Substitutions in a minibinder against an Actinomycetes CGNR zinc finger protein

The target is a CGNR zinc finger domain-containing protein from Actinomycetes, possibly a single domain of it.

Target sequence: MNLACNMRRHANLLADLVNLAISGLRQGSPYTPPPPDEILSRFAEHLAEDFATPLRSAPNAAAGLVELAGELHTAITAPDIATTVARLNDVLAKCKTQPYLALDDNQPYHLHFQGTGSPVNILGGELATSLALVIDAMGSDRFGACQAHACNRVYIDLTRNGSRRFCSSACTARAKTAAYRARQSRSSRP

Starting binder sequence: GPLEYLRSQGREPTFSDLIFVILYRQMRQVVEDADDDDGDDAAANRDFLALLEEAYRKRFGALQ

Folding the sequences together gives this model.
């Protein structure tokens, strides 16, 4: 799969990993993530087998994946783009990310930016690179912390309009209801 | 082309300019090669290409 397809897929997977693994608040309620081994098994179902198979076999991969999710969460939810970039660069460096040529059957070689060493680092380099490419291509308007009250989830939106500001349709609805009620309480009501 | 546009604006191309051109050309090819079905991946790729086209015009002044 080429760099452009990987960019879109891995950016979405990055958000999915963070939203699966990070404790706190989800849609107005406390969220306790699954145990690390269950996080790994559920997340690996969405990965290409070149990433999933090594993760399932590697010792400490589950804990490493949760740590990676925490680092990516702090980058996405940073208060400004400079802090996001600094934190993202730390992830890229920790994963020892570098250019890499890969071959699929009956396909020409294509460029990746992959971590080195552990399977978690290999995946982490790909995920962090996807967000770096989003920032380079279109700035910080396509990702962030969920803007609904009582939610510390994240969103990434690579659709045409890019109007998403919430982690989910539930938080979109919660925010619309809160805005409607705020307008009504500012207006005199019988 | 993008190199000629950048030089006309008094700018030197960077590695990120090259990477962006590669991203855009690859996604354009993916969309051109896709069948006409509205599968989730195909529709998502068309949306992403439209996003990349807007970013390309902003960065390089025109599609090339």
């Amino acid at each position: 799969m080429n760099l452009a397809c990987n960019m879109r897929r891995h950016a979405n997977l990055l958000a999915d990993l963070v939203n699966l693994a990070i404790s706190g608040l989800r849609q107005g309620s406390p969220y306790t993530p699954p145990p690390p081994d269950e996080i790994l098994s559920r997340f690996a179902e969405h990965l290409a087998e070149d990433f999933a198979t090594p993760l399932r076999s590697a010792p400490n991969a589950a804990a490493g994946l949760v740590e990676l999710a925490g680092e990516l969460h702090t980058a996405i939810t940073a208060p400004d783009i400079a802090t996001t970039v600094a934190r993202l660069n730390d992830v890229l460096a920790k994963c020892k990310t570098q250019p890499y040529l890969a071959l699929d059957d009956n396909q020409p070689y294509h460029l990746h930016f992959q971590g080195t060493g552990s399977p978690v680092n290999i995946l982490g380099g790909e995920l962090a690179t996807s967000l770096a490419l989003v920032i380079d291509a279109m700035g910080s308007d396509r990702f962030g912390a969920c803007q609904a009250h009582a939610c510390n989830r994240v969103y990434i939106d690579l659709t045409r309009n890019g109007s998403r500001r919430f982690c989910s349709s539930a938080c979109t609805a919660r925010a619309k209801t809160a805005a409607y009620r705020a307008r009504q309480s500012r207006s005199s009501r019988p | 082309g993008p190199l000629e546009y950048l030089r006309s604006q008094g700018r030197e191309p960077t590695f990120s300019d090259l990477i962006f051109v590669i991203l855009y050309r690859q996604m354009r090819q993916v969309v051109e090669d896709a069948d006409d079905d509205d599968g989730d991946d195909a529709a998502a790729n068309r949306d992403f290409l439209a996003l990349l086209e807007e970013a390309y015009r902003k960065r390089f002044g025109a599609l090339q």

All structures here, and all gains, losses and neutral effects, are computed estimates rather than measurements.

The first variant, N45Q/L51M, is predicted to be tolerated, with no clear change in affinity. Both positions lie in helix 3 of the binder. N45 hydrogen bonds to target R8, whereas the longer glutamine only grazes it. M51 keeps the leucine's contacts with target M138, R142 and L158 and also reaches T159. Elsewhere, binder A55 settles against target M138, and binder D47 loses its packing against target R160. These gains and losses may offset each other. The starting design remains the parent sequence.

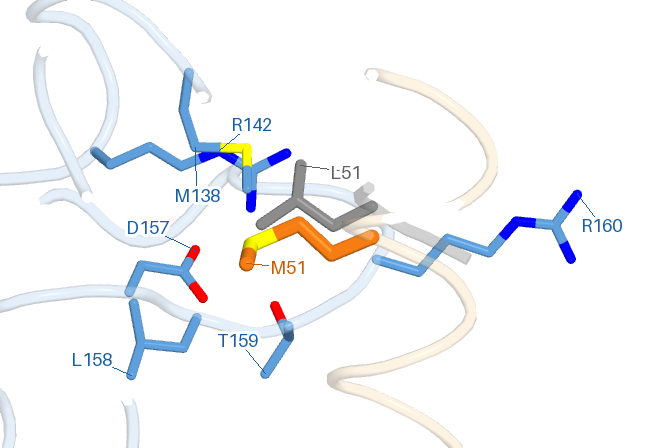
Binder substitution L51M near target M138, R142 and L158 to R160, with the old side chain in gray, the new one in orange and target residues in blue. Throughout, dashed lines are the polar contacts of just the one model drawn; the text follows the consensus of the predictions, so the two can differ.

L23M/R59N is expected to reduce affinity sharply. In the parent sequence, L23 in helix 2 sits against a nonpolar patch formed by target L3, A4, M7 and L133, while R59 in helix 3 makes a salt bridge to target D136 and a hydrogen bond to its backbone. The variant cannot be placed on the target with confidence, so its contacts are unknown. Asparagine lacks the reach and charge of arginine, and methionine is more flexible than leucine, so either could be responsible. Neither is kept.

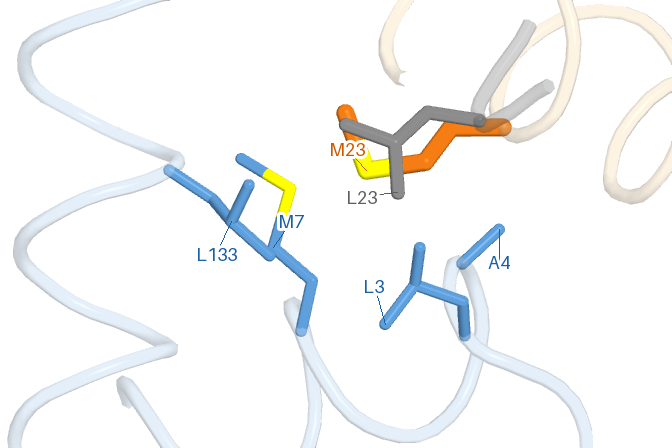
Binder substitution L23M with target L3, A4, M7 and L133.

F20Y/R59L is predicted to be severely damaging. Again no reliable binding arrangement emerges. Binder F20, in helix 2, normally rests against target A137, and tyrosine adds a hydroxyl that may be hard to accommodate there. Leucine at 59 cannot pair with target D136. The loss of R59 is common to this variant and the previous one, which suggests that its salt bridge matters, although each carries a second substitution. The parent sequence stays.

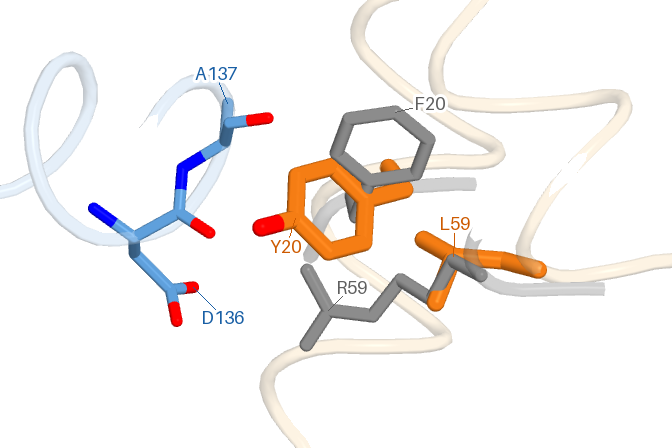
Binder substitutions F20Y and R59L with target D136 and A137.

With N45A/A55W, both in helix 3, affinity is expected to fall. A45 gives up the hydrogen bond to target R8. W55 lies against target A137 and hydrogen bonds to its backbone, where alanine hardly made contact, and binder F20 gains contact with target D136. However, binder D41 loses its salt bridge to target R8, binder L23 leaves target L133, and binder R59 loses its hydrogen bond to the target D136 backbone. The bulky indole may shift the binder, or R8 may be less well held without N45. The pair is dropped.

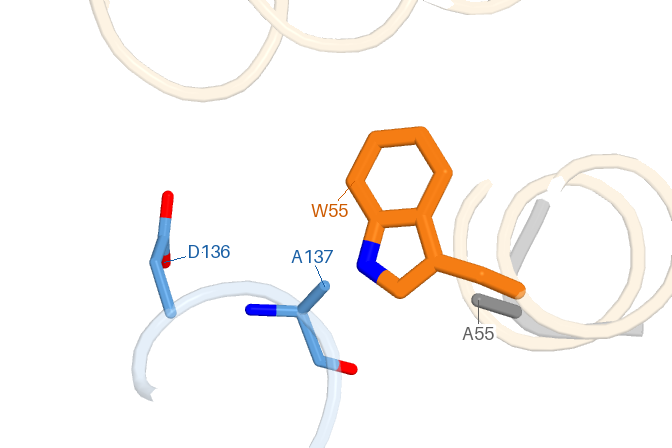
Binder substitution A55W with target D136 and A137.

The single substitution L23K is predicted to be highly damaging. No trustworthy complex is obtained. The leucine it replaces meets target L3, A4, M7 and L133, none of which has a side chain able to balance a positive charge. The likely cost is that of removing a charged amine from water and placing it among nonpolar groups. L23 is retained.

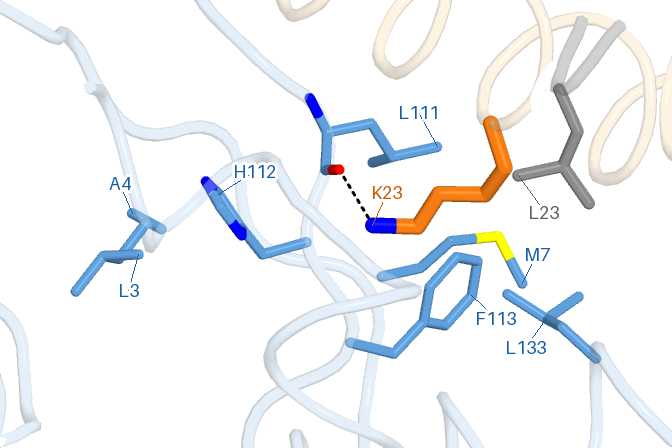
Binder substitution L23K with target L3, A4, M7, L111 to F113 and L133.

F48L is predicted to be tolerated, leaving affinity about where it was. In helix 3, F48 touches target M7, R8 and L158. The smaller leucine holds on to M7 and R8 but no longer reaches L158, while binder L51 picks up target R160. An aromatic ring therefore seems dispensable here if the side chain stays hydrophobic and fairly large. With no clear gain, the parent sequence keeps F48.

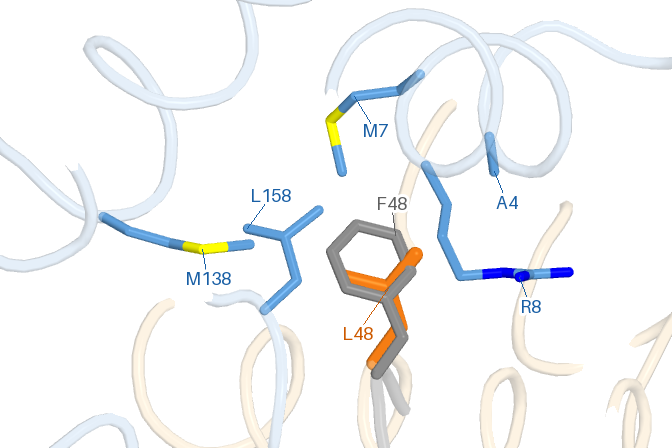
Binder substitution F48L with target A4, M7, R8, M138 and L158.

L23I/Q26E, in helix 2, is expected to enhance affinity. I23 meets the same target residues as leucine: L3, A4, M7 and L133. E26, like glutamine, lies against target N2 and hydrogen bonds to the backbone of L3 and A4. Unchanged contacts do not explain the gain. One possibility is that a carboxylate better suits the exposed backbone NH groups at the start of a target helix, and another is that isoleucine fits the patch more snugly. Both substitutions enter the parent sequence.

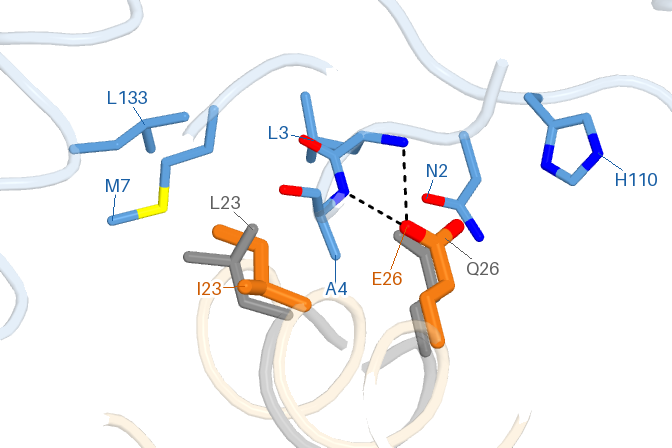
Binder substitutions L23I and Q26E with target N2, L3, A4, M7, H110 and L133.

E26A/L52I is predicted to be damaging. A26 still touches target N2, but its methyl group cannot hydrogen bond to the L3 and A4 backbone. Binder position 52, in helix 3, only brushes target M138 as either leucine or isoleucine. Binder D41 also loses its salt bridge to target R8, while the backbone of binder A44 gains a hydrogen bond to that arginine. The missing bonds at 26 are a plausible cause, though this pair cannot separate them from L52I. The variant is set aside.

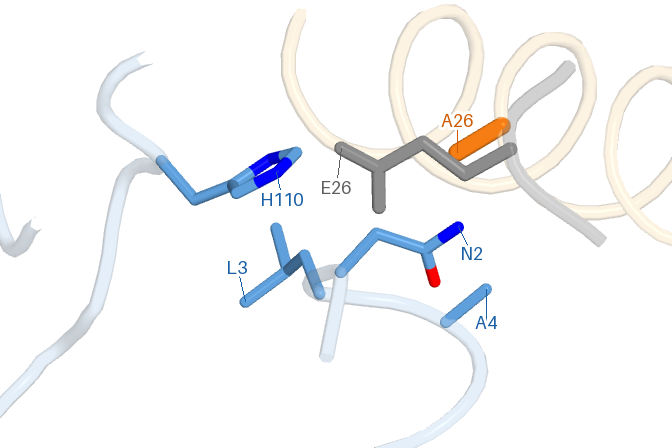
Binder substitution E26A with target N2, L3, A4 and H110.

The variant D36G/L51A is predicted to be advantageous. Position 36 is in a binder loop and has no lasting contact with the target as either residue. At 51, alanine trades the leucine's packing against target M138, R142 and L158 for only light contact with these and with T159 and R160. Binder F48 now reaches target M138, so the smaller neighbor may let the ring settle closer. Glycine could also ease the loop's conformation or remove an unfavorable charge. The contributions cannot be separated, and both are carried forward.

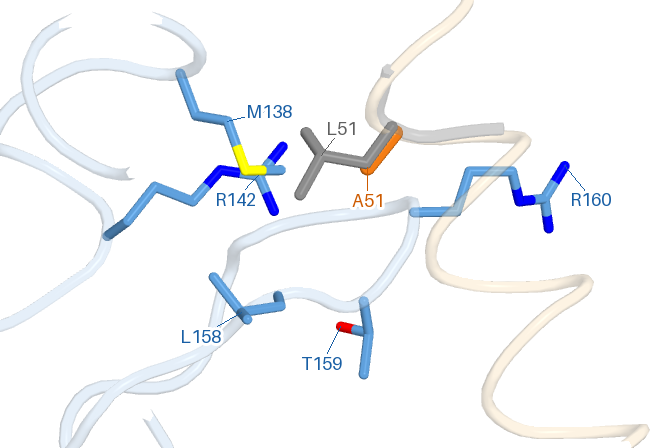
Binder substitution L51A with target M138, R142, L158, T159 and R160.

A62S is expected to enhance affinity. This position lies in the loop at the binder's C-terminal end, and neither alanine nor serine makes a persistent contact with the target. The contacts thus offer no explanation, and any effect is presumably indirect. S62 joins the parent sequence.

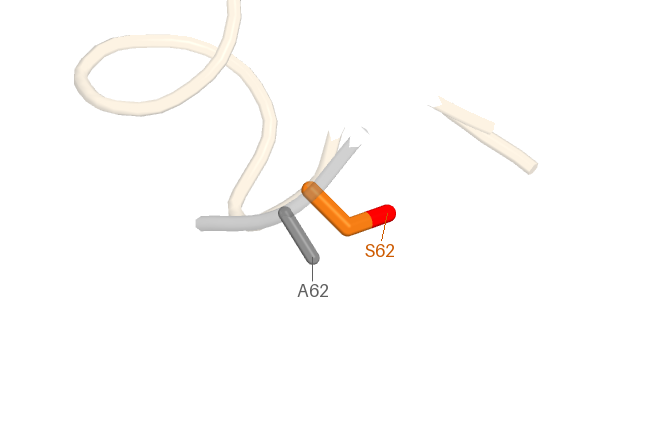
Binder substitution A62S, with no target residue close enough to be drawn.

On its own, E26A is expected to reduce affinity. In the current parent sequence, E26 lies against target N2 and L3 and hydrogen bonds to the backbone of L3 and A4. Alanine keeps only the N2 contact. This isolates a substitution seen earlier with L52I and supports the idea that position 26 needs a polar group long enough to reach the start of the target helix. E26 stays.

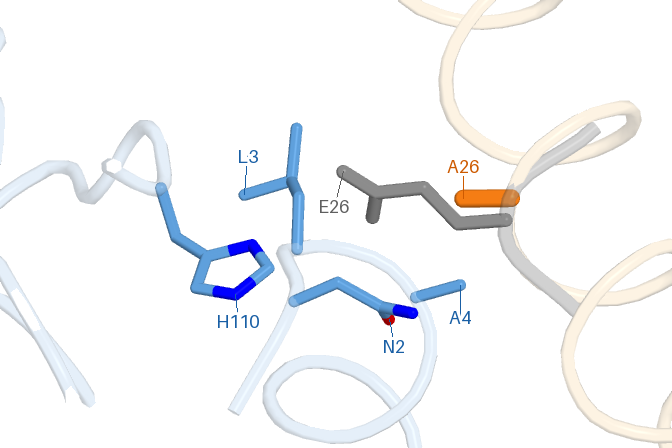
Binder substitution E26A with target N2, L3, A4 and H110.

A51L/E54Y, in helix 3, is predicted to be damaging. The restored leucine regains its packing against target M138, R142 and L158, but binder F48 loses M138. E54 only skirts target R160, and tyrosine finds no stable partner. The behavior of F48 mirrors that seen with D36G/L51A, suggesting that positions 48 and 51 compete for room near M138. Removing a negative charge near R160 could contribute as well. The parent sequence is unchanged.

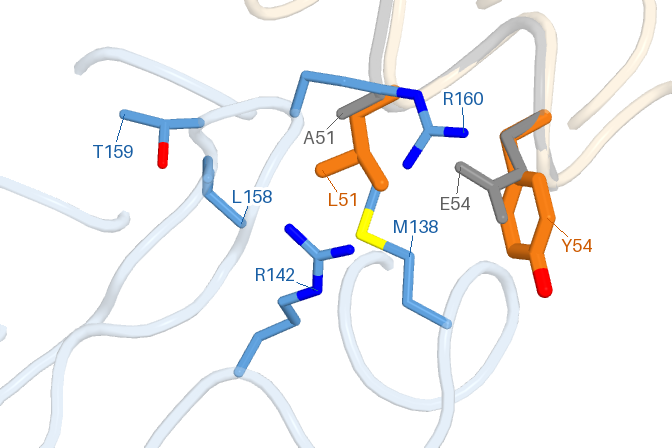
Binder substitutions A51L and E54Y with target M138, R142, L158, T159 and R160.

For I23A, the expectation is reduced affinity. Where isoleucine covers target L3, A4, M7 and L133, alanine makes only faint contact with L3 and A4. Binder L52 gains contact with target M138, evidently without making up the difference. Being nonpolar seems insufficient at 23, since the side chain also has to fill the space. I23 is kept.

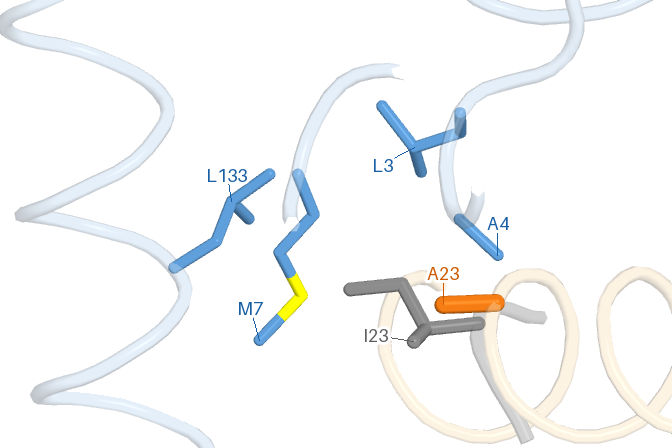
Binder substitution I23A with target L3, A4, M7 and L133.

D47Y is predicted to be damaging. In the parent sequence, D47 in helix 3 lies against target loop residues T159 and R160 and hydrogen bonds to the R160 backbone. Tyrosine loses these interactions and merely grazes target L158. Binder A50 also loses target R160, although binder A44 and A51 gain contacts with target R8 and T159, respectively. A short acidic side chain appears to suit this arginine-bearing loop better than a large neutral ring. The substitution is not adopted.

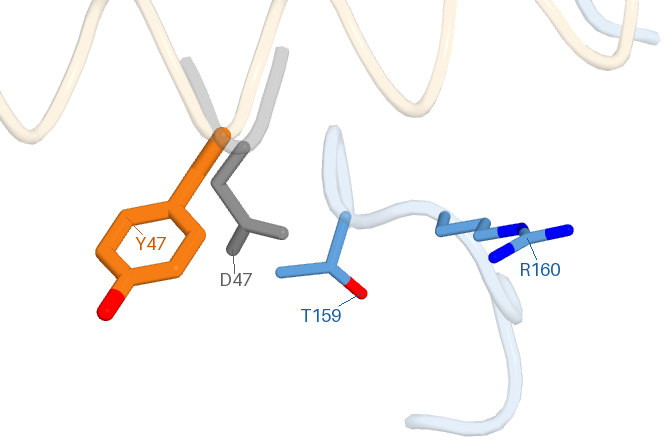
Binder substitution D47Y with target T159 and R160.

A large drop in affinity is expected for F15L/I19Q. Binder F15 and I19, one turn apart in helix 2, both rest against F113 on a target strand. L15 no longer holds contact with the target, and Q19 sits only loosely near target L3, L111, F113 and L133. A salt bridge appears between binder D41 and target R9, but the hydrophobic cover over F113 is largely gone, and a polar amide now faces nonpolar side chains. That probably accounts for the drop, though the share of each substitution is unknown. Both are discarded.

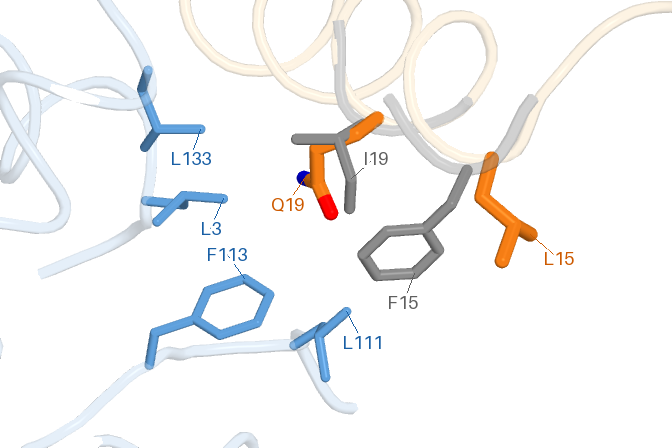
Binder substitutions F15L and I19Q with target L3, L111, F113 and L133.

I23F is predicted to be strongly damaging. Phenylalanine keeps the isoleucine's contacts with target L3, A4 and M7 but loses L133. One turn along the helix, binder M27 loses target C5, while binder L52 gains target M138. The ring may be too bulky or too flat for the site, pushing helix 2 out of place. Together with I23A, this suggests a narrow range of acceptable sizes. The parent sequence retains isoleucine.

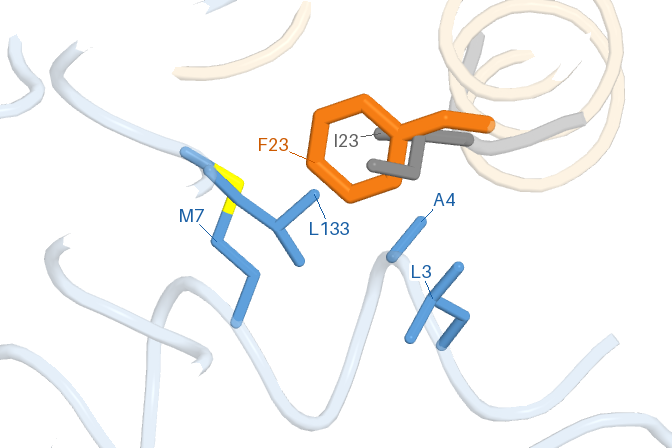
Binder substitution I23F with target L3, A4, M7 and L133.

F48E is expected to reduce affinity greatly. In the parent sequence, F48 contacts target M7, R8, M138 and L158. Glutamate keeps only R8, forming a salt bridge with it, while binder D41 loses its own salt bridge to that residue. Binder S16 also loses its hydrogen bond to target D136 and binder I23 leaves target M7, though binder L52 gains target M138. The new charge pair seems to replace an existing one at the cost of hydrophobic packing. Since leucine was tolerated here in the starting design, the problem is more likely the charge than the missing ring. F48 stays.

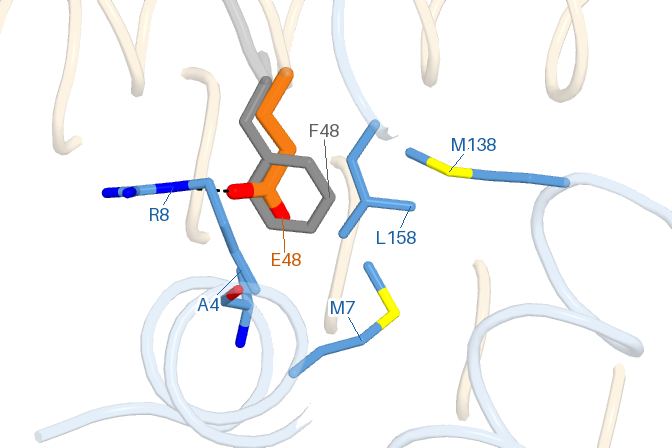
Binder substitution F48E with target A4, M7, R8, M138 and L158.

The best design overall is L23I/Q26E/D36G/L51A/A62S. It is predicted to bind far better than the starting design, and its interface is modelled with confidence.

Final binder sequence: GPLEYLRSQGREPTFSDLIFVIIYREMRQVVEDADGDDGDDAAANRDFLAALEEAYRKRFGSLQ

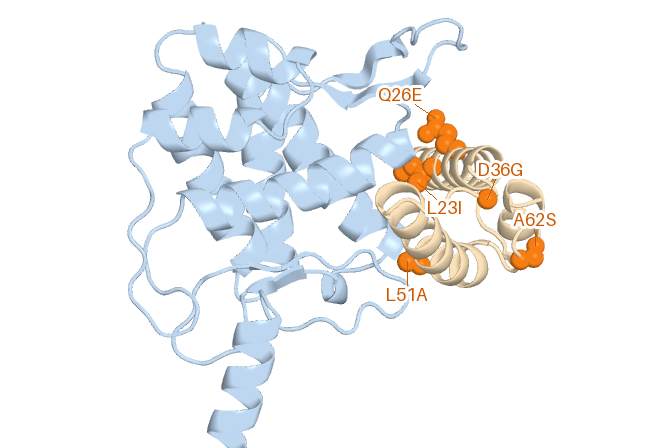
The whole final complex, with the target in pale blue, the binder in pale orange and side chains that differ from the start as orange spheres.

For this target, the predictions favor a hydrophobic center spread over binder helices 2 and 3. Position 23 suits a medium, branched aliphatic residue, isoleucine or leucine, against target L3, A4, M7 and L133. Position 48 suits a sizeable nonpolar residue against target M7 and R8, with phenylalanine also reaching M138 and L158. Binder F15 and I19 cover target F113 and are best kept hydrophobic. Binder F20 against target A137, and binder M27 and V30 near target C5, extend this surface, though none was tested alone.

Around that center, the predictions favor polar groups with specific partners: glutamate at 26 for the backbone of target L3 and A4, aspartate at 47 for the target R160 loop, and probably arginine at 59 for target D136. The final model also pairs binder S16 with target D136, and binder D41 and N45 with target R8. Alanine at 51 appears to leave room for F48, although it was only tested alongside another substitution, and the contacts do not explain the roles of binder G36 and S62. The predictions argue against charge at 23 or 48, a tiny or aromatic side chain at 23, alanine at 26, tyrosine at 47, and new contacts gained at the expense of established ones.